Target, holo-[acyl-carrier-protein] synthase from bacteria: MAILGIGTDIVEVKRIEKLLAASREEFFSRVYAPSEVAYCLAKARPAIHLAARFAAKEAFMKALGTGWARGVGFGQIVVANDEDGRPGLEVTGKARELLDAMGPTWLWLSISHTREFAMATAVIESGVTRKRAATMRRSRNTRVTSER

Starting binder, a 93-residue minibinder: NKEFKKELKKLYKKFEKALKALDDYIKTGDRKHLEKFVKIMTKLFKELSGKDDVELQDLLKSDDKDAIVKKMEKEAEVVEFLLDYRERIYENQ

Modelled complex:
């Protein structure tokens, strides 16, 4: 069992607030999935949660390595919360292709924030697929930790 | 990382061409510059977002120059933010 990649990113909330004030709809459309926007706008301070999701996308791209420059982008990496409210990563498109080329994997995501900064850490772990375990699980590529 | 630098430089070069097209549209009102802006920005957003459904063609349907310029400037601001952020991350790697 091995770590195939790890990435961490920190995002200043003020930078997100400034962009939201200037180009809100364009920023939402180009960077986030509608589900991410809806989740963040429901929070008391949406910019913190938008910054956290931006950090999560960048952290995952860092964990993936050089692939981000080859058609991997923000829209392919979506933060989704499970029924317990834990954030995880849903990966599509070129990002999914690069991840699948690594073999079976597990994705781990941790998010933390203050009023001024949001950070995320993404880990890509090599998975050993056991036939019985793999048959019983819904997804190999999503793990979450708490987000507030 | 050599490939990251190369790709980032290509994105900035495209963005500079889009900004020139914006300026030329403001100066002349000639819609060929709006068309050039839309073409370049569509490519930039596809590369940055990885979404295949980037749609800026609605700009071409409007004939309200002030609204068009305002929308062009807002789209450019998003690209600028994304490129600046990517550059800063690279420098901190």
């Amino acid at each position: 069992m091995a770590i195939l990649g790890i990435g961490t990113d920190i995002v200043e909330v003020k930078r997100i607030e400034k962009l939201l004030a200037a180009s809100r709809e364009e920023f939402f459309s180009r960077v986030y999935a509608p589900s991410e926007v809806a989740y963040c706008l429901a929070k008391a301070r949406p910019a913190i949660h938008l910054a956290a999701r931006f950090a999560a996308k960048e952290a995952f791209m860092k964990a993936l390595g050089t692939g981000w420059a080859r058609g991997v982008g923000f829209g392919q990496i979506v933060v989704a919360n499970d029924e317990d409210g834990r954030p995880g990563l849903e990966v599509t498109g070129k990002a999914r292709e690069l991840l699948d080329a690594m073999g079976p994997t597990w994705l781990w995501l941790s998010i933390s924030h203050t009023r001024e900064f949001a950070m995320a850490t993404a880990v890509i772990e090599s998975g050993v697929t056991r036939k019985r375990a793999a048959t019983m699980r819904r997804s190999r590529n999503t793990r979450v930790t708490s987000e507030r | 990382n050599k490939e990251f630098k190369k790709e980032l430089k290509k994105l900035y070069k495209k963005f500079e061409k889009a900004l020139k097209a914006l300026d030329d549209y403001i100066k002349t009102g000639d819609r060929k510059h709006l068309e050039k802006f839309v073409k370049i920005m569509t490519k930039l957003f596809k590369e940055l977002s990885g979404k295949d459904d980037v749609e800026l063609q609605d700009l071409l349907k409007s004939d309200d120059k002030d609204a068009i310029v305002k929308k062009m400037e807002k789209e450019a601001e998003v690209v600028e933010f994304l490129l600046d952020y990517r550059e800063r991350i690279y420098e901190n790697q």

The site on the target combined a hydrophobic patch (I16, L19, F27, V31, F54, M61, F74), charged residues around it (D9, R15, E26, R30, E58, K62) and a loop carrying W68. Binder helix 4 lay along the patch, while the end of helix 2 met the target backbone at F74 and G75. All structures and outcomes here were predicted by computation, and none was measured. Each step was built on, and compared with, the best design so far, called the baseline.

Step 1, R86F, was predicted to be tolerated, with no real change in binding. Binder R86, on helix 4, had formed a salt bridge with target E58 and rested against M61, W68 and F74. Phenylalanine gave up the charge but touched the same residues, suggesting that packing could stand in for the salt bridge. The baseline stayed as it was.

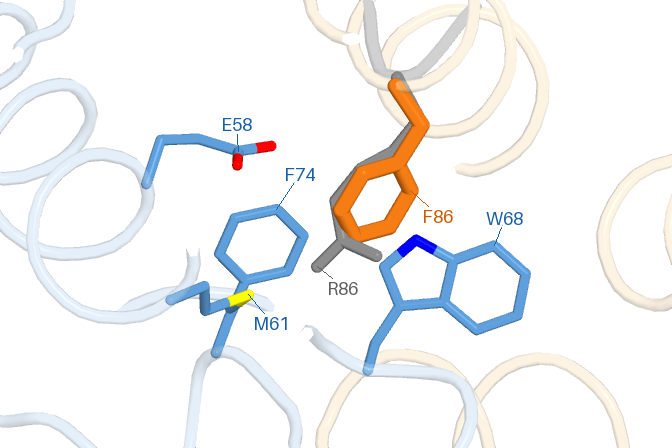
R86F beside target E58, M61, W68 and F74, with the old side chain gray, the new one orange and target residues blue. Each close-up shows one of several predicted models, with close polar atoms joined by dashes; the text goes by what most predictions agree on, which may be fewer bonds.

Step 2, N1K/E77D, was predicted to weaken binding and was dropped. Binder position 1 made no lasting target contact in either form. On helix 4, E77 had grazed target L19, A22 and S23, whereas D77 hydrogen-bonded to S23. That gain does not explain the decline, though aspartate's poor fit to helices may have contributed.

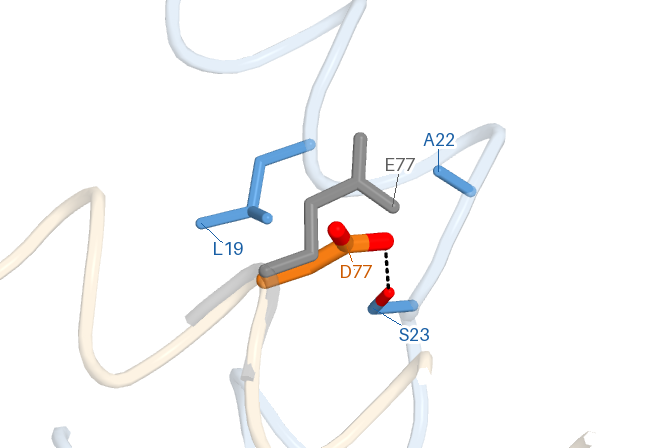
E77D with target L19, A22 and S23.

Step 3, E3D/L48Y, left predicted binding about level and was not kept. Binder position 3 stayed clear of the target. At the end of helix 2, Y48 retained the backbone hydrogen bond from L48 to target F74 and added packing against W68 and F74. There appeared to be room for a ring, but the pair brought no net benefit.

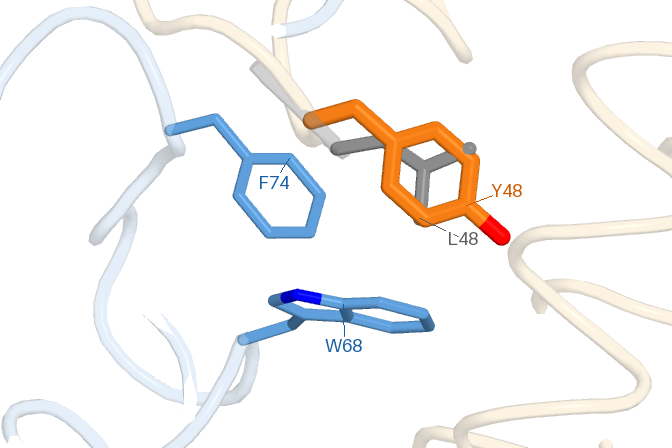
L48Y with target W68 and F74.

Step 4, F81L/L82H, gave a far poorer predicted binder and was discarded. On helix 4, F81 had nestled among target R15, I16, L19, F27 and F54, and L82 against V31, F54 and F74. The variant could not be placed reliably on the target. Shrinking one side chain and making its neighbor polar probably undermined the hydrophobic center of the interface.

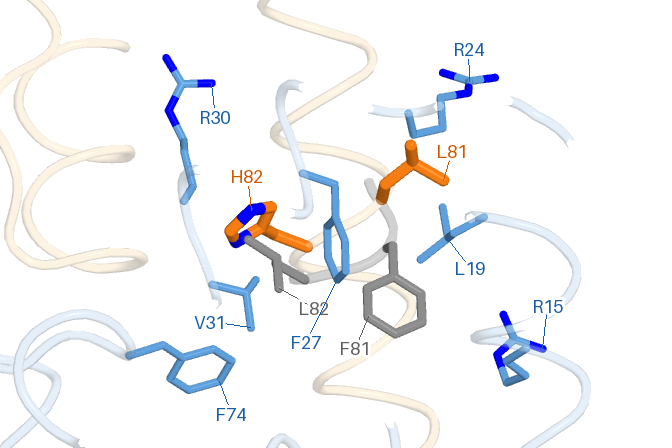
F81L/L82H with target R15, L19, F27, V31 and F74 among the surrounding residues.

Step 5, F81H/R86E, was computed to be strongly unfavorable and was also discarded. Again the binder's position was too uncertain to read new contacts. Histidine would bring polar atoms into the greasy pocket of binder F81, and glutamate would face target E58 with a like charge. Either could have been responsible.

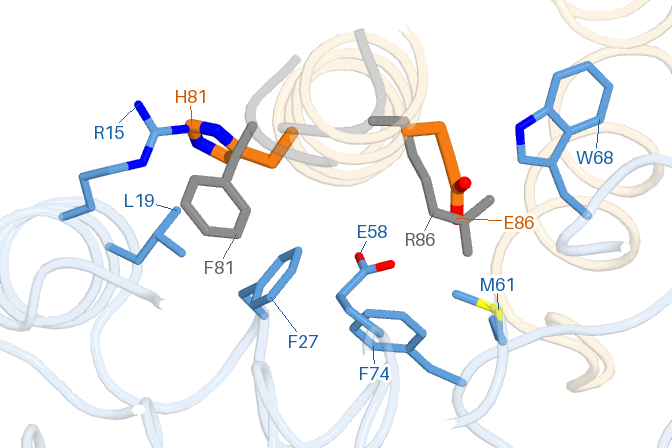
F81H/R86E with target L19, F27, E58, W68 and F74 among the nearby residues.

Step 6, S49L/E75Q, was predicted to bind worse, so the baseline stood. Binder S49 had made backbone hydrogen bonds to target F74 and G75. L49 leaned on R30 and F74 instead, and the backbone bond from binder L48 also disappeared. On helix 4, Q75 removed a like-charge approach to target E26 but reduced the salt bridge with R30 to a hydrogen bond. The lost backbone pairing, the lost charge or both may have mattered.

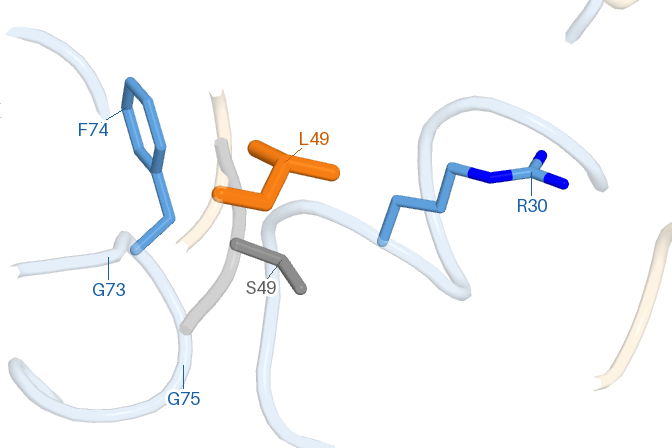
S49L with target R30, G73, F74 and G75.

Step 7, F45Y/K74N, was predicted to be severely damaging and was set aside. Binder F45, on helix 2, had lain against target R30. Binder K74, on helix 4, had lain along E26 while its backbone bonded to S23. No dependable model of the complex emerged. An added hydroxyl and a shorter, uncharged side chain could each have disturbed this edge, but the cause remained unresolved.

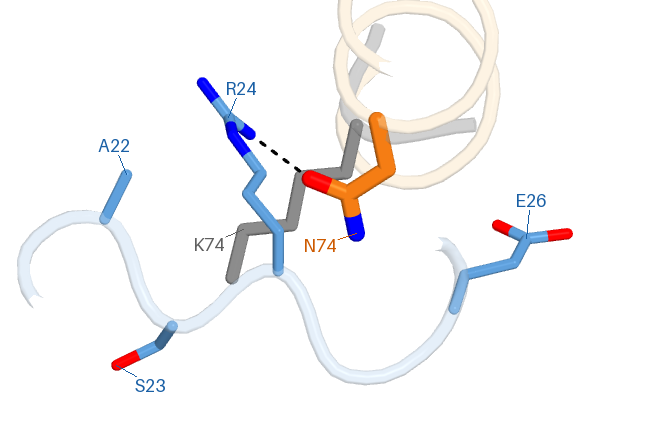
K74N with target A22, S23, R24 and E26.

Step 8, E55S, was predicted to strengthen binding and became the baseline. This helix 3 position only brushed target R30, before and after. Binder K51 lost its hydrogen bonds to the backbone of target S29 and Y32, and binder K71 no longer sat close to the like-charged R30. That relief also occurred in step 1 without a gain, so the contacts offered no clear explanation.

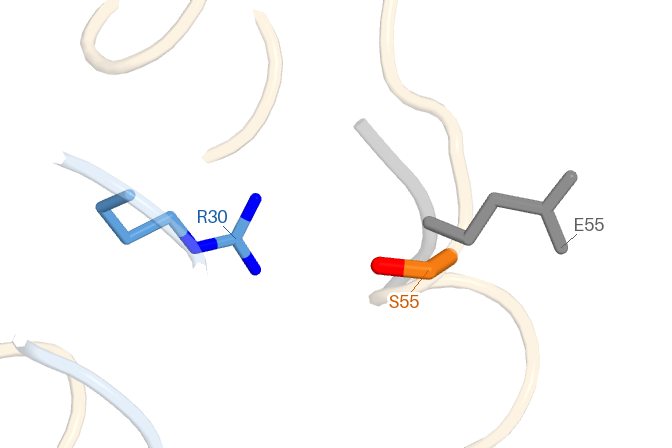
E55S with target R30.

Step 9, L11V/V78D, was predicted to bind much worse and was dropped. On helix 1, L11 had reached target W68, which the shorter valine no longer held. On helix 4, V78 had fitted against target E26, F27 and R30. D78 kept F27 and formed a salt bridge with R24, while the bridge from binder D53 to target R30 vanished. A carboxylate beside target E26 and F27 was probably a poor substitute for a nonpolar group, though L11V may have shared the cost.

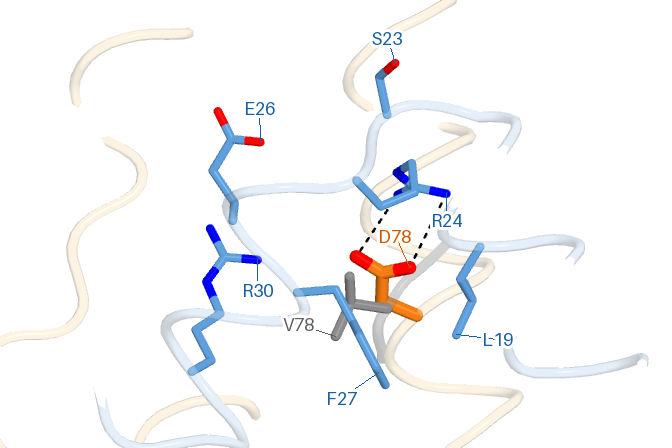
V78D with target R24, E26, F27 and R30 among its neighbors.

Step 10, S49T/Y85S, was computed to be favorable, and both edits were carried forward. Binder T49 kept the backbone bond to target G75, lost the one to F74 and added packing on R30. On helix 4, Y85 had hydrogen-bonded to target D9 and the I10 backbone, and had packed against D9, V11, F54 and E58. S85 retained F54 and bonded to R15, while binder R86 lost its salt bridge with target E58. The tyrosine's extensive contacts were evidently dispensable here, but neither edit could be credited alone.

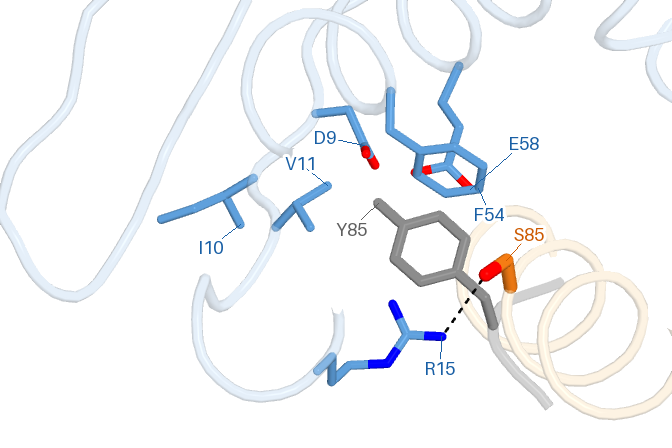
Y85S with target D9, I10, V11, R15, F54 and E58.

Step 11, T49S/F81S, was predicted to weaken binding sharply and was not kept. Binder S49 regained its original backbone bonds. S81 hydrogen-bonded to target R15 and touched L19, but abandoned I16, F27 and F54. Since serine at 49 had been present in earlier baselines, the emptied hydrophobic pocket was the likelier cause.

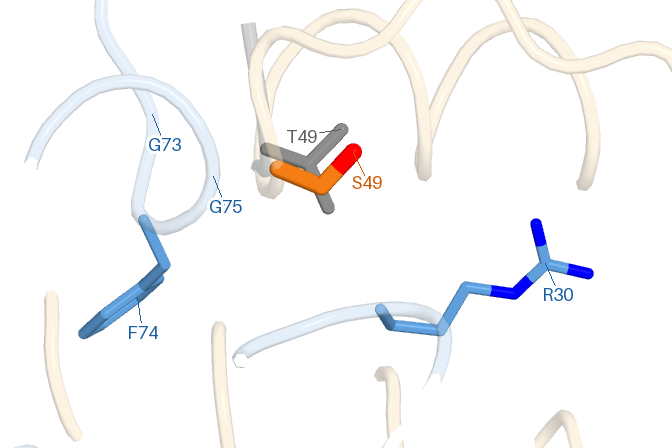
T49S with target R30, G73, F74 and G75.

Step 12, E3K/R86N, made little difference to predicted binding, and the baseline remained. Binder position 3 again had no stable contact. N86 stayed against target W68 but lost the hydrogen bond from R86 to the V72 backbone. Together with step 1, this suggested that position 86 did not require a positive charge.

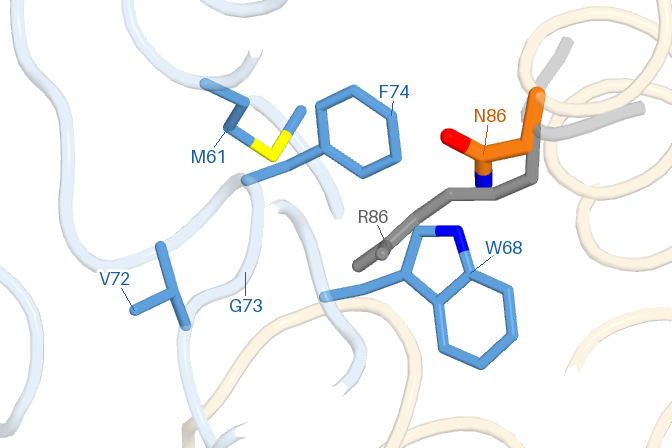
R86N with target M61, W68, V72, G73 and F74.

Step 13, G50N/Y90F, was computed to be roughly neutral and was not adopted. In the binder loop, G50 had made a backbone bond to target Q76. N50 instead bonded to the backbone of W68 and V72 and packed on G71 and V72, while binder L48 and T49 lost their backbone pairing. On helix 4, Y90 had touched target G67 and W68 and bonded to the W68 backbone, but F90 held no lasting contact. The new contacts may have offset those lost.

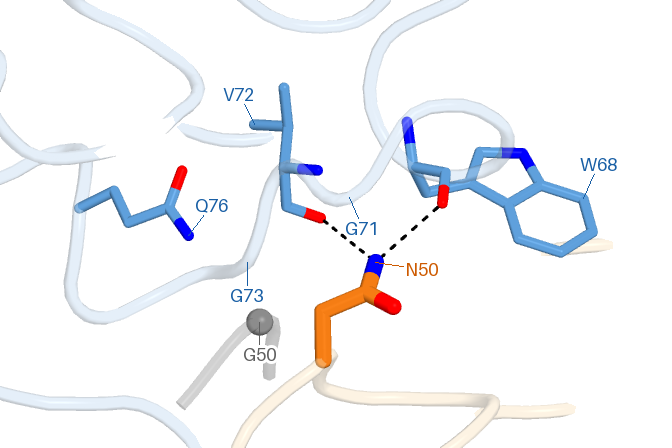
G50N with target W68, G71, V72, G73 and Q76.

Step 14, D53L, yielded a poorer predicted binder and was dropped. The salt bridge from this binder loop position to target R30 became simple packing, and binder G50 lost its bond to target Q76. Hydrogen bonds gained by binder K51 and S55 did not compensate. As a lone edit, it suggested that R30 was better served here by a carboxylate than by a hydrophobic group.

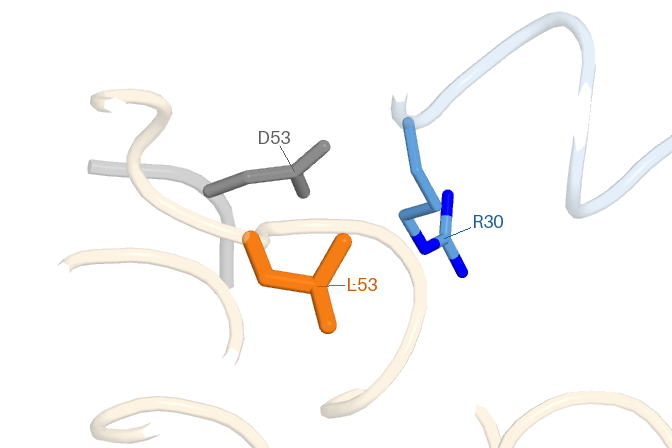
D53L with target R30.

Step 15, E7F/E77A, was predicted to be advantageous and became the baseline. On helix 1, binder E7 had formed a salt bridge with target R70, whereas F7 packed against W68. A77, like E77, only skimmed target L19 and S23. Aromatic packing could explain the gain, as could helix-friendly alanine or the removal of negative charge, but the edits were not tested separately.

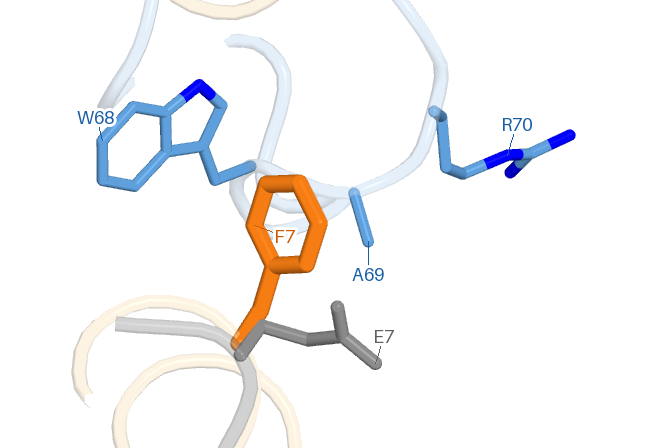
E7F with target W68, A69 and R70.

Step 16, T49M/E75R, was predicted to be highly damaging and was discarded. Binder M49 spread over target R30, V31 and F74, but the backbone bonds from positions 48 and 49 were lost. Binder R75 gained a salt bridge with target E26 while placing a positive charge beside R30, its former partner. As in step 6, a bulky residue at 49 came with the loss of the acid at 75, so their effects could not be separated.

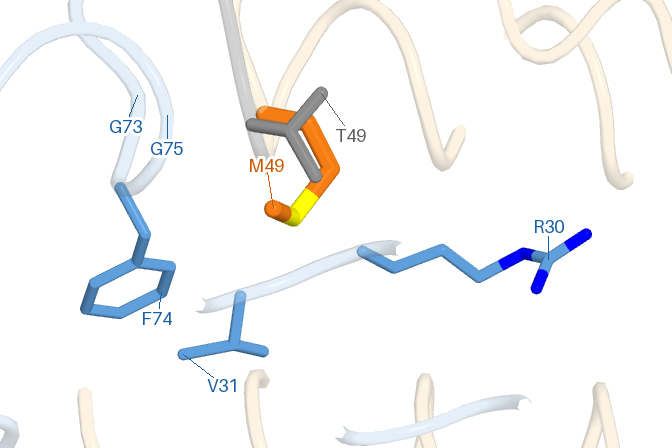
T49M with target R30, V31, G73, F74 and G75.

The best design overall came from step 15 and carried E7F/S49T/E55S/E77A/Y85S. It was predicted to bind far better than the start, with a confidently modelled interface.

Final binder: NKEFKKFLKKLYKKFEKALKALDDYIKTGDRKHLEKFVKIMTKLFKELTGKDDVSLQDLLKSDDKDAIVKKMEKEAAVVEFLLDSRERIYENQ

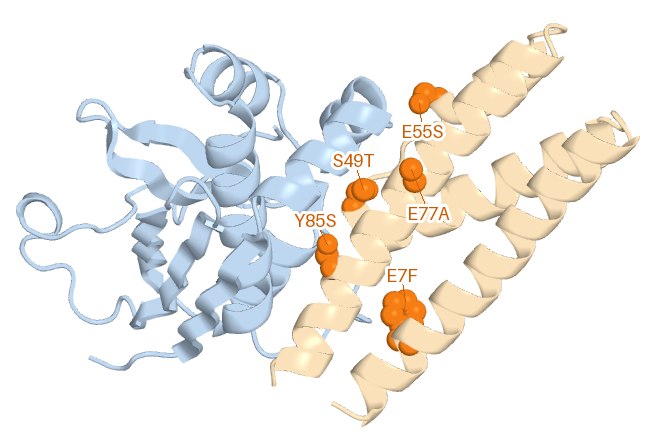
The final complex, with the target pale blue, the binder pale orange and the side chains that differ from the start as orange spheres.

The predictions favored a hydrophobic center on binder helix 4, with F81 against target I16, L19, F27 and F54, flanked by nonpolar V78 and L82. Every variant that put a smaller or polar residue at these positions was a much poorer predicted binder, although each carried a second edit. Around target R30, the models favored acids at binder 53 and, less certainly, 75. Binder F45 and K74 also appeared worth keeping at that edge.

A small serine or threonine at binder 49 suited the backbone pairing with target F74 and G75, and the best design covered target W68 with binder F4, F7, L11 and L48. Small residues were accepted at binder 55, 77 and 85, and position 86 tolerated aromatic or neutral polar side chains. The predictions argued against bulk at 49, against acids at 77, 78 or 86, and against trading central hydrophobic packing for extra hydrogen bonds or salt bridges.